The target is a DNA-binding protein from Enterobacterales, and the sequence shown may be only one domain of it: MAQGSTRSKVELFRKVFITHARQAGGSFVTVADRARIARHFLDYLKDNGIKLRQMDSLKVKYIEHYIAERKANNISHRTLQNEMSMLRAILAQAGKHKLADPDNARLSNRALGIADTSR

The binder is a nanobody, numbered like the target straight along the chain shown, and it starts as: QVQLVESVGGLVQPGDSLRLSCAASGPNSYIHSMAWFRQVPGKEREFVSHINVYLITNYADSVEGRFTISRDSAKRTVYLQMNTLAPEDTAAYYCAAMPKATRRYYRTEVYDSWGQGTLVTVSS

Co-folded model of the target and the binder:
Amino acid sequence: MAQGSTRSKVELFRKVFITHARQAGGSFVTVADRARIARHFLDYLKDNGIKLRQMDSLKVKYIEHYIAERKANNISHRTLQNEMSMLRAILAQAGKHKLADPDNARLSNRALGIADTSR
Amino acid sequence: QVQLVESVGGLVQPGDSLRLSCAASGPNSYIHSMAWFRQVPGKEREFVSHINVYLITNYADSVEGRFTISRDSAKRTVYLQMNTLAPEDTAAYYCAAMPKATRRYYRTEVYDSWGQGTLVTVSS
């Protein structure tokens, strides 16, 4: 179902999320990369039927499984570390400081299993 | 690819219920979504139900309200509770799995792992 009011709020959320990606600072190349990463994450949510209407509805598990899927599809730890850095910048810009914390108990690189290992 | 093994189906009467299960085994392969399809001889496999890692479910119109899909991630198992069975539900039921999210969960092409199928017969 694509009911008008729900779809409108989801499209607004998409615009807001991408706006945060563009406004989180950095070089022109960094901003472009962050916007691309933001769109990829938003498309992932859509592919899963997750219809977010506001930033407070973004749950830790959405990011956890996003990263788990990308790991399982052979995206490198280095790439995923960069993408998480970009997502954290978006979250910080959106005021979601607990989610944006690199030492978050569930969203740190170590907790996500994308940290470099000593070997 | 994972190996998928369905439970034994059965012969039931109209109005009866039956529960199918499908367990994944094999190497540590990522399973994003699991689904059930069914096939009547001479016809193509038809979508029945789908469940993703977030436990969000989708159903074919013909079964919505009667069938319930559920998932136990720890056991890597999907279940299909089939209530109010009718003769038109008679088919071979197949479970399927895929490693990646897609809006096209109702299409057979997106699934990379399939069970052998189990027969459900609802007497007419």
């Amino acid at each position: 179902m694509a009911q008008g009011s729900t779809r409108s709020k989801v499209e607004l959320f998409r615009k807001v999320f991408i706006t945060h990606a563009r406004q989180a600072g950095g070089s022109f190349v960094t901003v472009a990369d962050r916007a691309r990463i933001a769109r990829h994450f938003l498309d992932y949510l859509k592919d899963n039927g997750i219809k977010l209407r506001q930033m407070d509805s973004l749950k830790v598990k959405y990011i956890e499984h996003y990263i788990a899927e990308r790991k399982a599809n052979n995206i490198s730890h280095r790439t995923l570390q960069n993408e998480m850095s970009m997502l954290r910048a978006i979250l910080a810009q959106a005021g979601k400081h607990k989610l944006a914390d690199p030492d978050n108990a569930r969203l740190s690189n170590r907790a996500l299993g994308i940290a470099d290992t000593s070997r | 690819q994972v190996q998928l093994v369905e439970s034994v189906g059965g012969l039931v009467q109209p109005g009866d219920s039956l529960r199918l299960s499908c367990a994944a085994s094999g190497p540590n392969s990522y399973i994003h979504s699991m689904a059930w399809f069914r096939q009547v001889p001479g016809k193509e496999r038809e979508f029945v139900s789908h469940i993703n890692v977030y436990l969000i479910t989708n159903y074919a119109d013909s079964v919505e309200g009667r069938f319930t899909i559920s998932r136990d991630s720890a056991k890597r198992t999907v279940y299909l509770q089939m209530n109010t069975l009718a003769p038109e539900d008679t088919a071979a039921y197949y479970c399927a799995a895929m490693p990646k999210a897609t809006r096209r969960y109702y299409r057979t092409e997106v699934y990379d792992s399939w069970g052998q199928g189990t027969l459900v017969t609802v007497s007419s």

Structures and outcomes alike are computed, not measured: what each swap does is inferred from how a structure prediction model rates the interface, and whether any of these designs really binds is unknown.

## Candidate 1: tyrosine 54 to arginine

We begin in CDR2, with tyrosine 54 to arginine. This candidate comes out far behind the reference, the starting design, in the prediction. In the reference, Tyr54 packs against the target's Tyr44, Asn48, Ile50, Lys61, Tyr62 and His65. It also hydrogen-bonds to Tyr44 and to the backbone of Tyr62. With Arg54 the model finds no binding pose it trusts, so there are no new contacts to read. A likely reason is that arginine, flexible and charged, cannot replace the broad aromatic ring. The starting design stays the reference.

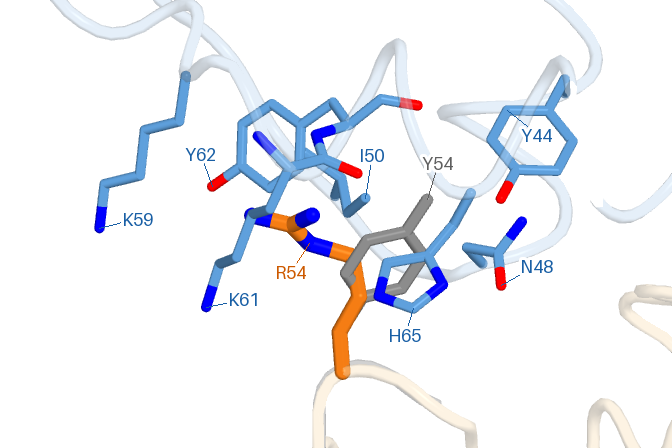
Tyrosine 54 to arginine, laid onto the earlier pose, with the old side chain gray, the new one orange and target residues including Tyr44, Ile50, Lys61 and Tyr62 blue. Only one of the repeated predictions is pictured each time, with dashes for its possible hydrogen bonds; the text follows the consensus of the predictions, so the two can differ.

## Candidate 2: tyrosine 30 to tryptophan, proline 99 to glycine

Two swaps arrive together: tyrosine 30 to tryptophan in CDR1, and proline 99 to glycine in CDR3. The pair comes out level with the reference. Tyr30 lies against the target's Ala68, Glu69 and Ala72, and Trp30 covers the same three residues. Position 99 only grazes Glu69 and Asn73, before and after. Nearby, the binder's Lys100 loses its packing on Glu69. One large aromatic ring replacing another may explain the small effect at position 30, although the pair cannot tell us what either swap does alone. The reference is unchanged.

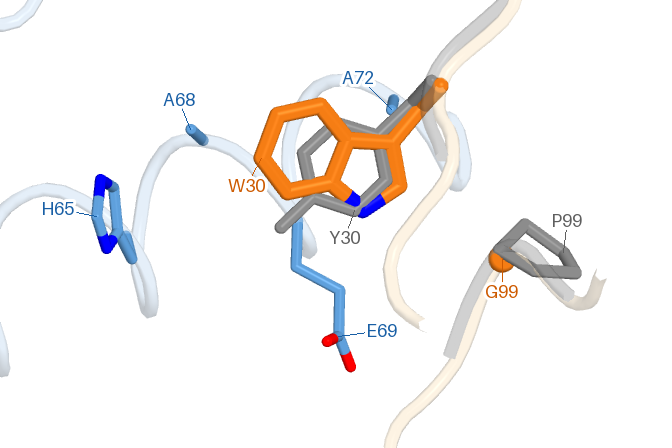
Tyrosine 30 to tryptophan and proline 99 to glycine, with the target's His65, Ala68, Glu69 and Ala72.

## Candidate 3: threonine 102 to asparagine

Next is a single swap in CDR3, threonine 102 to asparagine. In the prediction it comes out behind. Thr102 has only a marginal contact with the target's Asp47, and Asn102 has the same one. Both side chains are polar and uncharged, and no other contact is seen to change. The contacts therefore don't explain this result, and it is better to say so than to invent a cause. We keep the starting design.

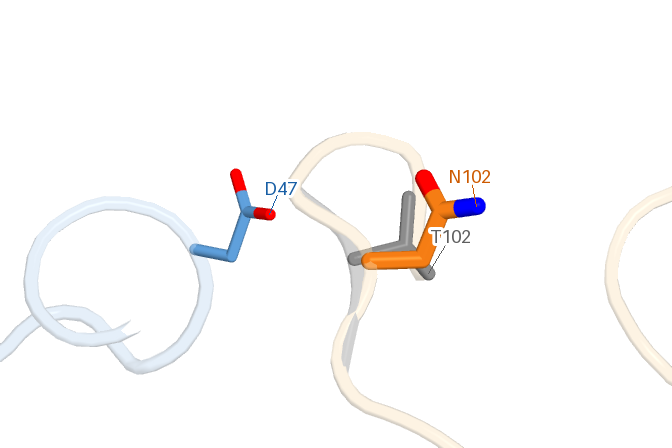
Threonine 102 to asparagine, beside the target's Asp47.

## Candidate 4: valine 53 to isoleucine, tyrosine 54 to aspartate

Back in CDR2, two neighbours change at once: valine 53 to isoleucine and tyrosine 54 to aspartate. Far behind the reference is where this candidate comes out. Val53 had packed on the target's His65, while Tyr54 had its wide contact from Tyr44 across to His65. Neither new side chain is placed in a reliable pose. Aspartate is small, charged and without a ring, so losing the aromatic surface is a plausible cause. Still, isoleucine came along too, and its share is unknown. The reference stands.

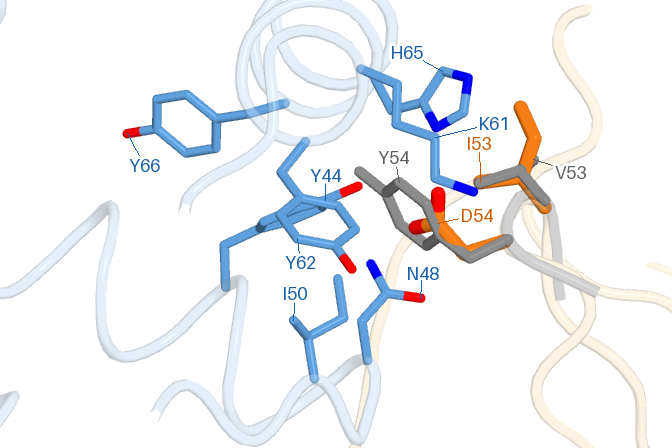
Valine 53 to isoleucine and tyrosine 54 to aspartate, with target residues including Tyr44, Ile50, Tyr62 and His65.

## Candidate 5: alanine 101 to serine

Now alanine 101 to serine, in CDR3. It comes out ahead in the prediction. Ala101 packs on the target's Tyr44 and Asp47, and its backbone hydrogen-bonds to Glu69. Ser101 keeps that backbone bond and adds side-chain hydrogen bonds to Asn48 and Glu69. In exchange, the listed packing on Tyr44 and Asp47 goes, as does Lys100's packing on Glu69. The inference is that a small hydroxyl suits this polar spot, where alanine's methyl group has no hydrogen bond to offer. The design with Ser101 becomes the new reference.

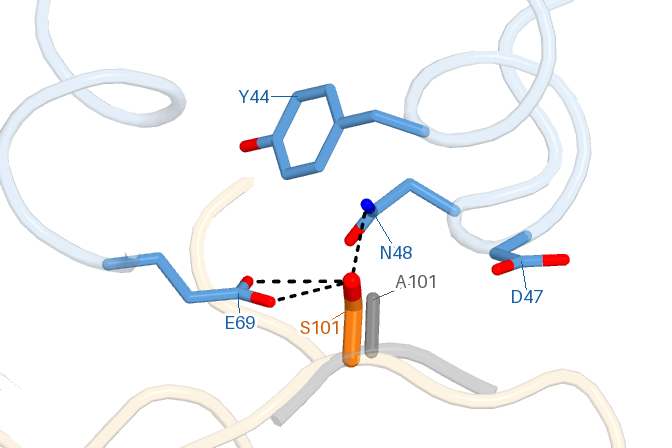
Alanine 101 to serine, with the target's Tyr44, Asp47, Asn48 and Glu69.

## Candidate 6: tyrosine 30 to lysine, tyrosine 54 to arginine

This candidate has tyrosine 30 to lysine in CDR1 together with tyrosine 54 to arginine in CDR2. It comes out far behind. In the reference, Tyr30 packs on the target's Glu69 and Ala72, and Tyr54 holds its broad patch and its hydrogen bond to Tyr44. With both replaced, the model offers no dependable pose for either side chain. Arg54 already fell far behind by itself, in the starting design, so it may well be enough to account for this. What Lys30 adds cannot be separated. The Ser101 design remains the reference.

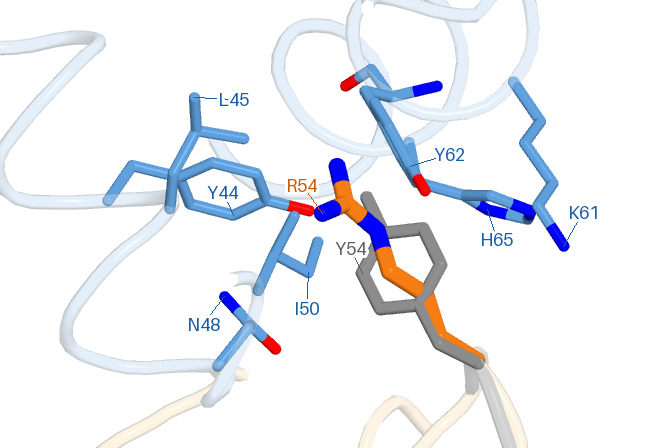
Tyrosine 54 to arginine, laid onto the earlier pose, with target residues including Tyr44, Asn48, Lys61 and Tyr62.

## Candidate 7: tyrosine 54 to phenylalanine, lysine 100 to arginine

Here tyrosine 54 to phenylalanine in CDR2 is paired with lysine 100 to arginine in CDR3. The pair comes out ahead of the reference in the prediction. Phe54 packs on the same six target residues as Tyr54 did, and gives up only the hydrogen bond to Tyr44. Arg100, like Lys100, lightly touches Glu69 and Asn73. The binder's Ile56 now also packs on the target's Gly49. Phenylalanine keeps the ring, which probably matters more here than the hydroxyl, but the gain belongs to the pair. Phe54 and Arg100 join Ser101 in the new reference.

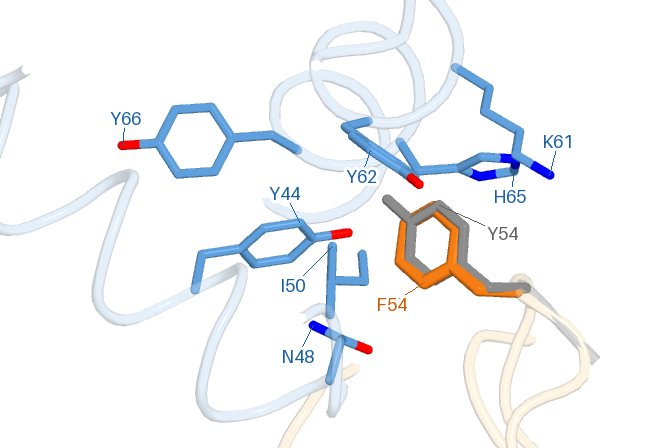
Tyrosine 54 to phenylalanine, with target residues including Tyr44, Ile50, Lys61, Tyr62 and His65.

## Candidate 8: tyrosine 30 to alanine, isoleucine 56 to phenylalanine

Tyrosine 30 to alanine, in CDR1, comes with isoleucine 56 to phenylalanine, in CDR2. By a wide margin, the candidate comes out behind. Tyr30's packing on the target's Ala68, Glu69 and Ala72 disappears, and Ala30 has no lasting contact of its own. Phe56 keeps Gly49 and adds Ile50. The binder's His32 loses its hydrogen bond to Glu69. Alanine is probably too small to fill the space the tyrosine ring held, though Phe56 may share the blame. The reference does not move.

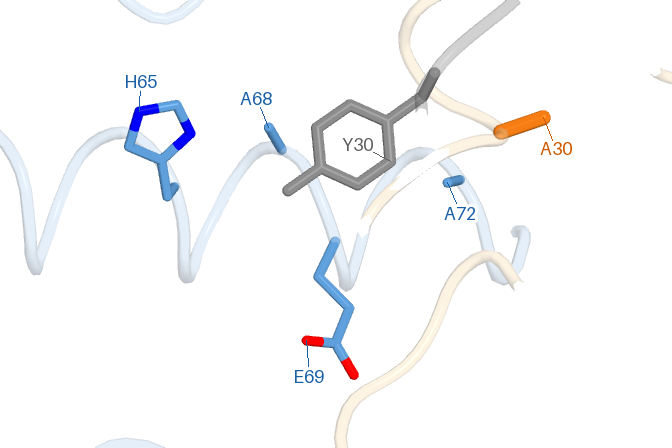
Tyrosine 30 to alanine, with the target's His65, Ala68, Glu69 and Ala72.

## Candidate 9: asparagine 52 to serine, arginine 103 to lysine

The swaps are asparagine 52 to serine in CDR2 and arginine 103 to lysine in CDR3. Together they come out far behind in the prediction. Asn52 hydrogen-bonds to the target's Asn48, including its backbone, and Ser52 makes no stable contact. Lys103 keeps the salt bridge with Asp47 but loses the packing on it. Elsewhere Tyr30 gains a hydrogen bond to His65, while Phe54 loses Lys61 and Ile56 loses Gly49. Serine's shorter side chain may simply not reach Asn48, but the two swaps cannot be untangled. We carry on from the same reference.

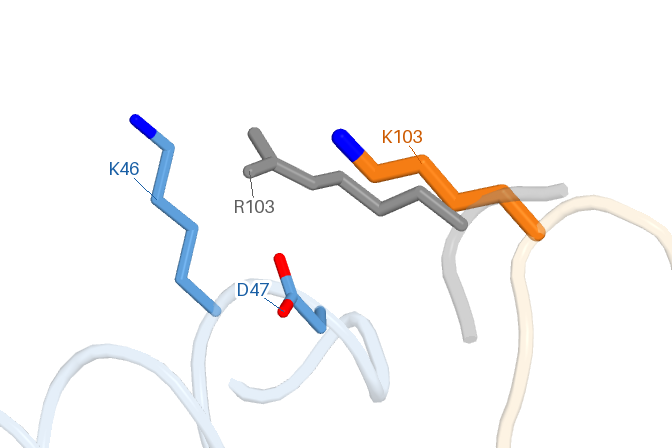
Arginine 103 to lysine, with the target's Lys46 and Asp47.

## Candidate 10: arginine 100 to glutamate

A charge reversal in CDR3 follows: arginine 100 to glutamate. Set against the reference, it comes out behind. Arg100 lightly touches the target's Glu69 and Asn73. Glu100 packs on Asn73 instead, and the neighbouring Pro99 loses its backbone hydrogen bond to that same residue. A negative side chain near the target's own Glu69 is likely to be less welcome than a positive one. Arg100 stays in the reference.

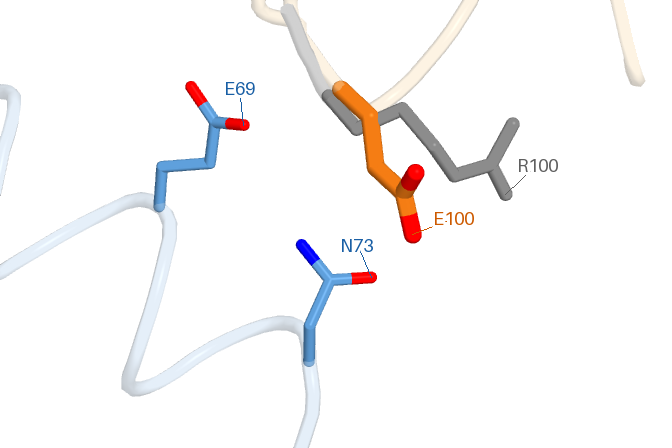
Arginine 100 to glutamate, with the target's Glu69 and Asn73.

## Candidate 11: arginine 104 to aspartate

Four positions along, arginine 104 to aspartate also reverses a charge. In the prediction this one comes out level with the reference. Neither Arg104 nor Asp104 has a steady contact with the target, which fits the lack of effect. The one change recorded is at the binder's Ser101, which now packs on the target's Tyr44. A level result gives no cause to switch, so Arg104 stays.

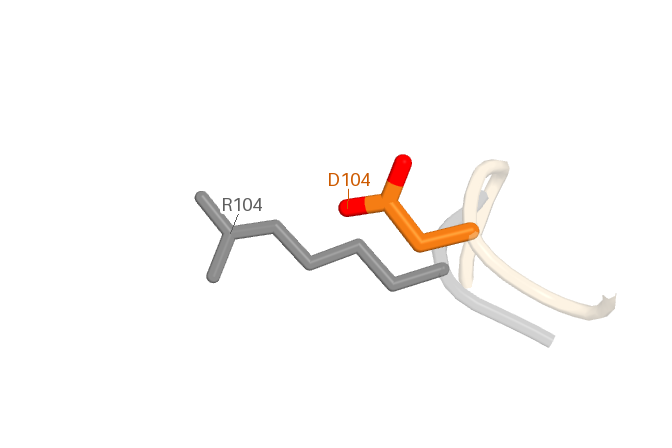
Arginine 104 to aspartate, with no target residue close enough to be drawn.

## Candidate 12: histidine 32 to asparagine

In CDR1 we try histidine 32 to asparagine. The candidate comes out ahead. His32 packs on the target's Tyr44 and hydrogen-bonds to Asn48 and Glu69. Asn32 keeps both hydrogen bonds and drops the packing, while Ser101 picks up contact with Tyr44. There are losses too: Asn52's hydrogen bond to the Asn48 side chain, though not the one to its backbone, and Pro99's backbone bond to Asn73. Perhaps the smaller polar side chain keeps the useful bonds while leaving Tyr44 to Ser101. Asn32 enters the reference.

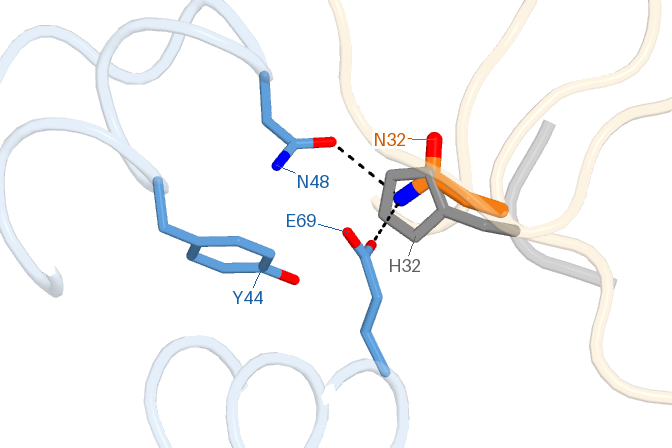
Histidine 32 to asparagine, with the target's Tyr44, Asn48 and Glu69.

## Candidate 13: valine 53 to asparagine

Valine 53 to asparagine, in CDR2, comes out behind in the prediction. Both Val53 and Asn53 pack on the target's His65. Tyr30 even gains a hydrogen bond to Glu69, and Pro99 regains its backbone bond to Asn73. More contacts, then, do not mean a better ranking. Possibly a nonpolar side chain suits the packing on His65 better than a polar one, but the contact list does not show it. Val53 stays.

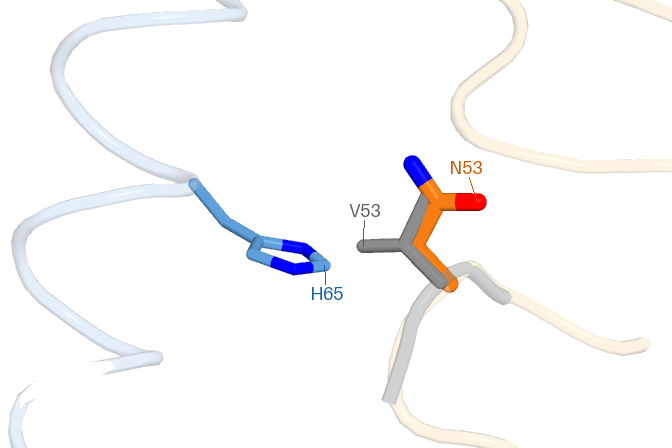
Valine 53 to asparagine, with the target's His65.

## Candidate 14: phenylalanine 54 to leucine

We return to position 54, with phenylalanine 54 to leucine. It comes out far behind the reference. Leu54 still packs on the target's Asn48, Ile50, Tyr62 and His65, but no longer on Tyr44 or Lys61. Ser101 also loses Tyr44, and Arg103 its packing on Asp47, while Tyr30 gains a hydrogen bond to Glu69. Leucine is greasy but smaller and has no ring, so being nonpolar is apparently not enough here. Phe54 is kept.

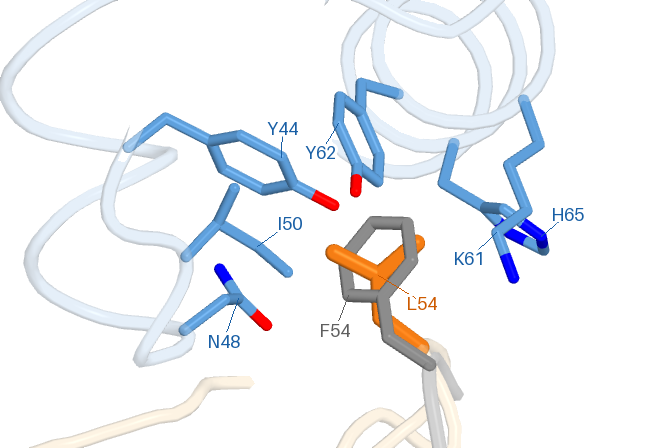
Phenylalanine 54 to leucine, with target residues including Tyr44, Ile50, Lys61 and Tyr62.

## Candidate 15: serine 101 to tyrosine

Serine 101 to tyrosine puts a large ring in CDR3. The prediction places it far behind. Ser101 packs on the target's Tyr44 and hydrogen-bonds to Asn48 and Glu69, with a further backbone bond to Glu69. Tyr101 has none of these and packs on Asp47 and Asn48 instead. Arg103 loses its packing on Lys46 and Asp47, and Tyr30 gains a hydrogen bond to His65. Tyrosine is probably too bulky for this site. The reference holds.

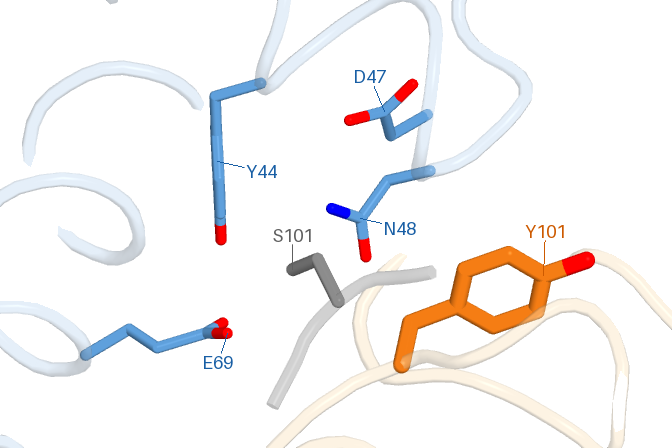
Serine 101 to tyrosine, with the target's Tyr44, Asp47, Asn48 and Glu69.

## What this target wants

The best design overall is candidate 12, with Asn32, Phe54, Arg100 and Ser101, and it comes out far ahead of the starting design in the prediction: QVQLVESVGGLVQPGDSLRLSCAASGPNSYINSMAWFRQVPGKEREFVSHINVFLITNYADSVEGRFTISRDSAKRTVYLQMNTLAPEDTAAYYCAAMPRSTRRYYRTEVYDSWGQGTLVTVSS

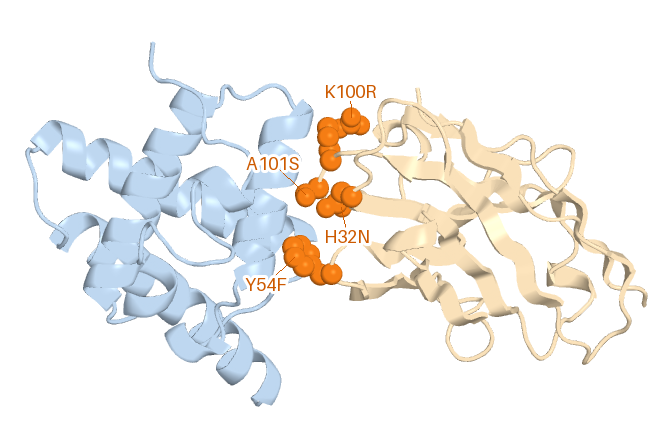
The whole final complex, target pale blue and binder pale orange, with the side chains that differ from the start as orange spheres.

The predictions favor an aromatic side chain at position 54, set among the target's Tyr44, Ile50, Lys61, Tyr62 and His65. Tyrosine and phenylalanine serve there, while arginine and leucine fail alone and aspartate fails in a pair. Position 101 favors something small that can hydrogen-bond to Asn48 and Glu69: serine over alanine, and far over tyrosine. Position 32 favors asparagine over histidine, with the same two partners.

Other lessons are softer. A large aromatic at position 30 looks sensible against Ala68, Glu69 and Ala72, but every swap there came with another. Valine at 53 is favored over asparagine. Asn52 and Arg103, facing Asn48 and Asp47, are best left alone, since changing both together costs a lot. At position 100, avoid a negative charge near Glu69. Position 104 appears free to vary, and Thr102 is worth keeping, though the contacts don't say why.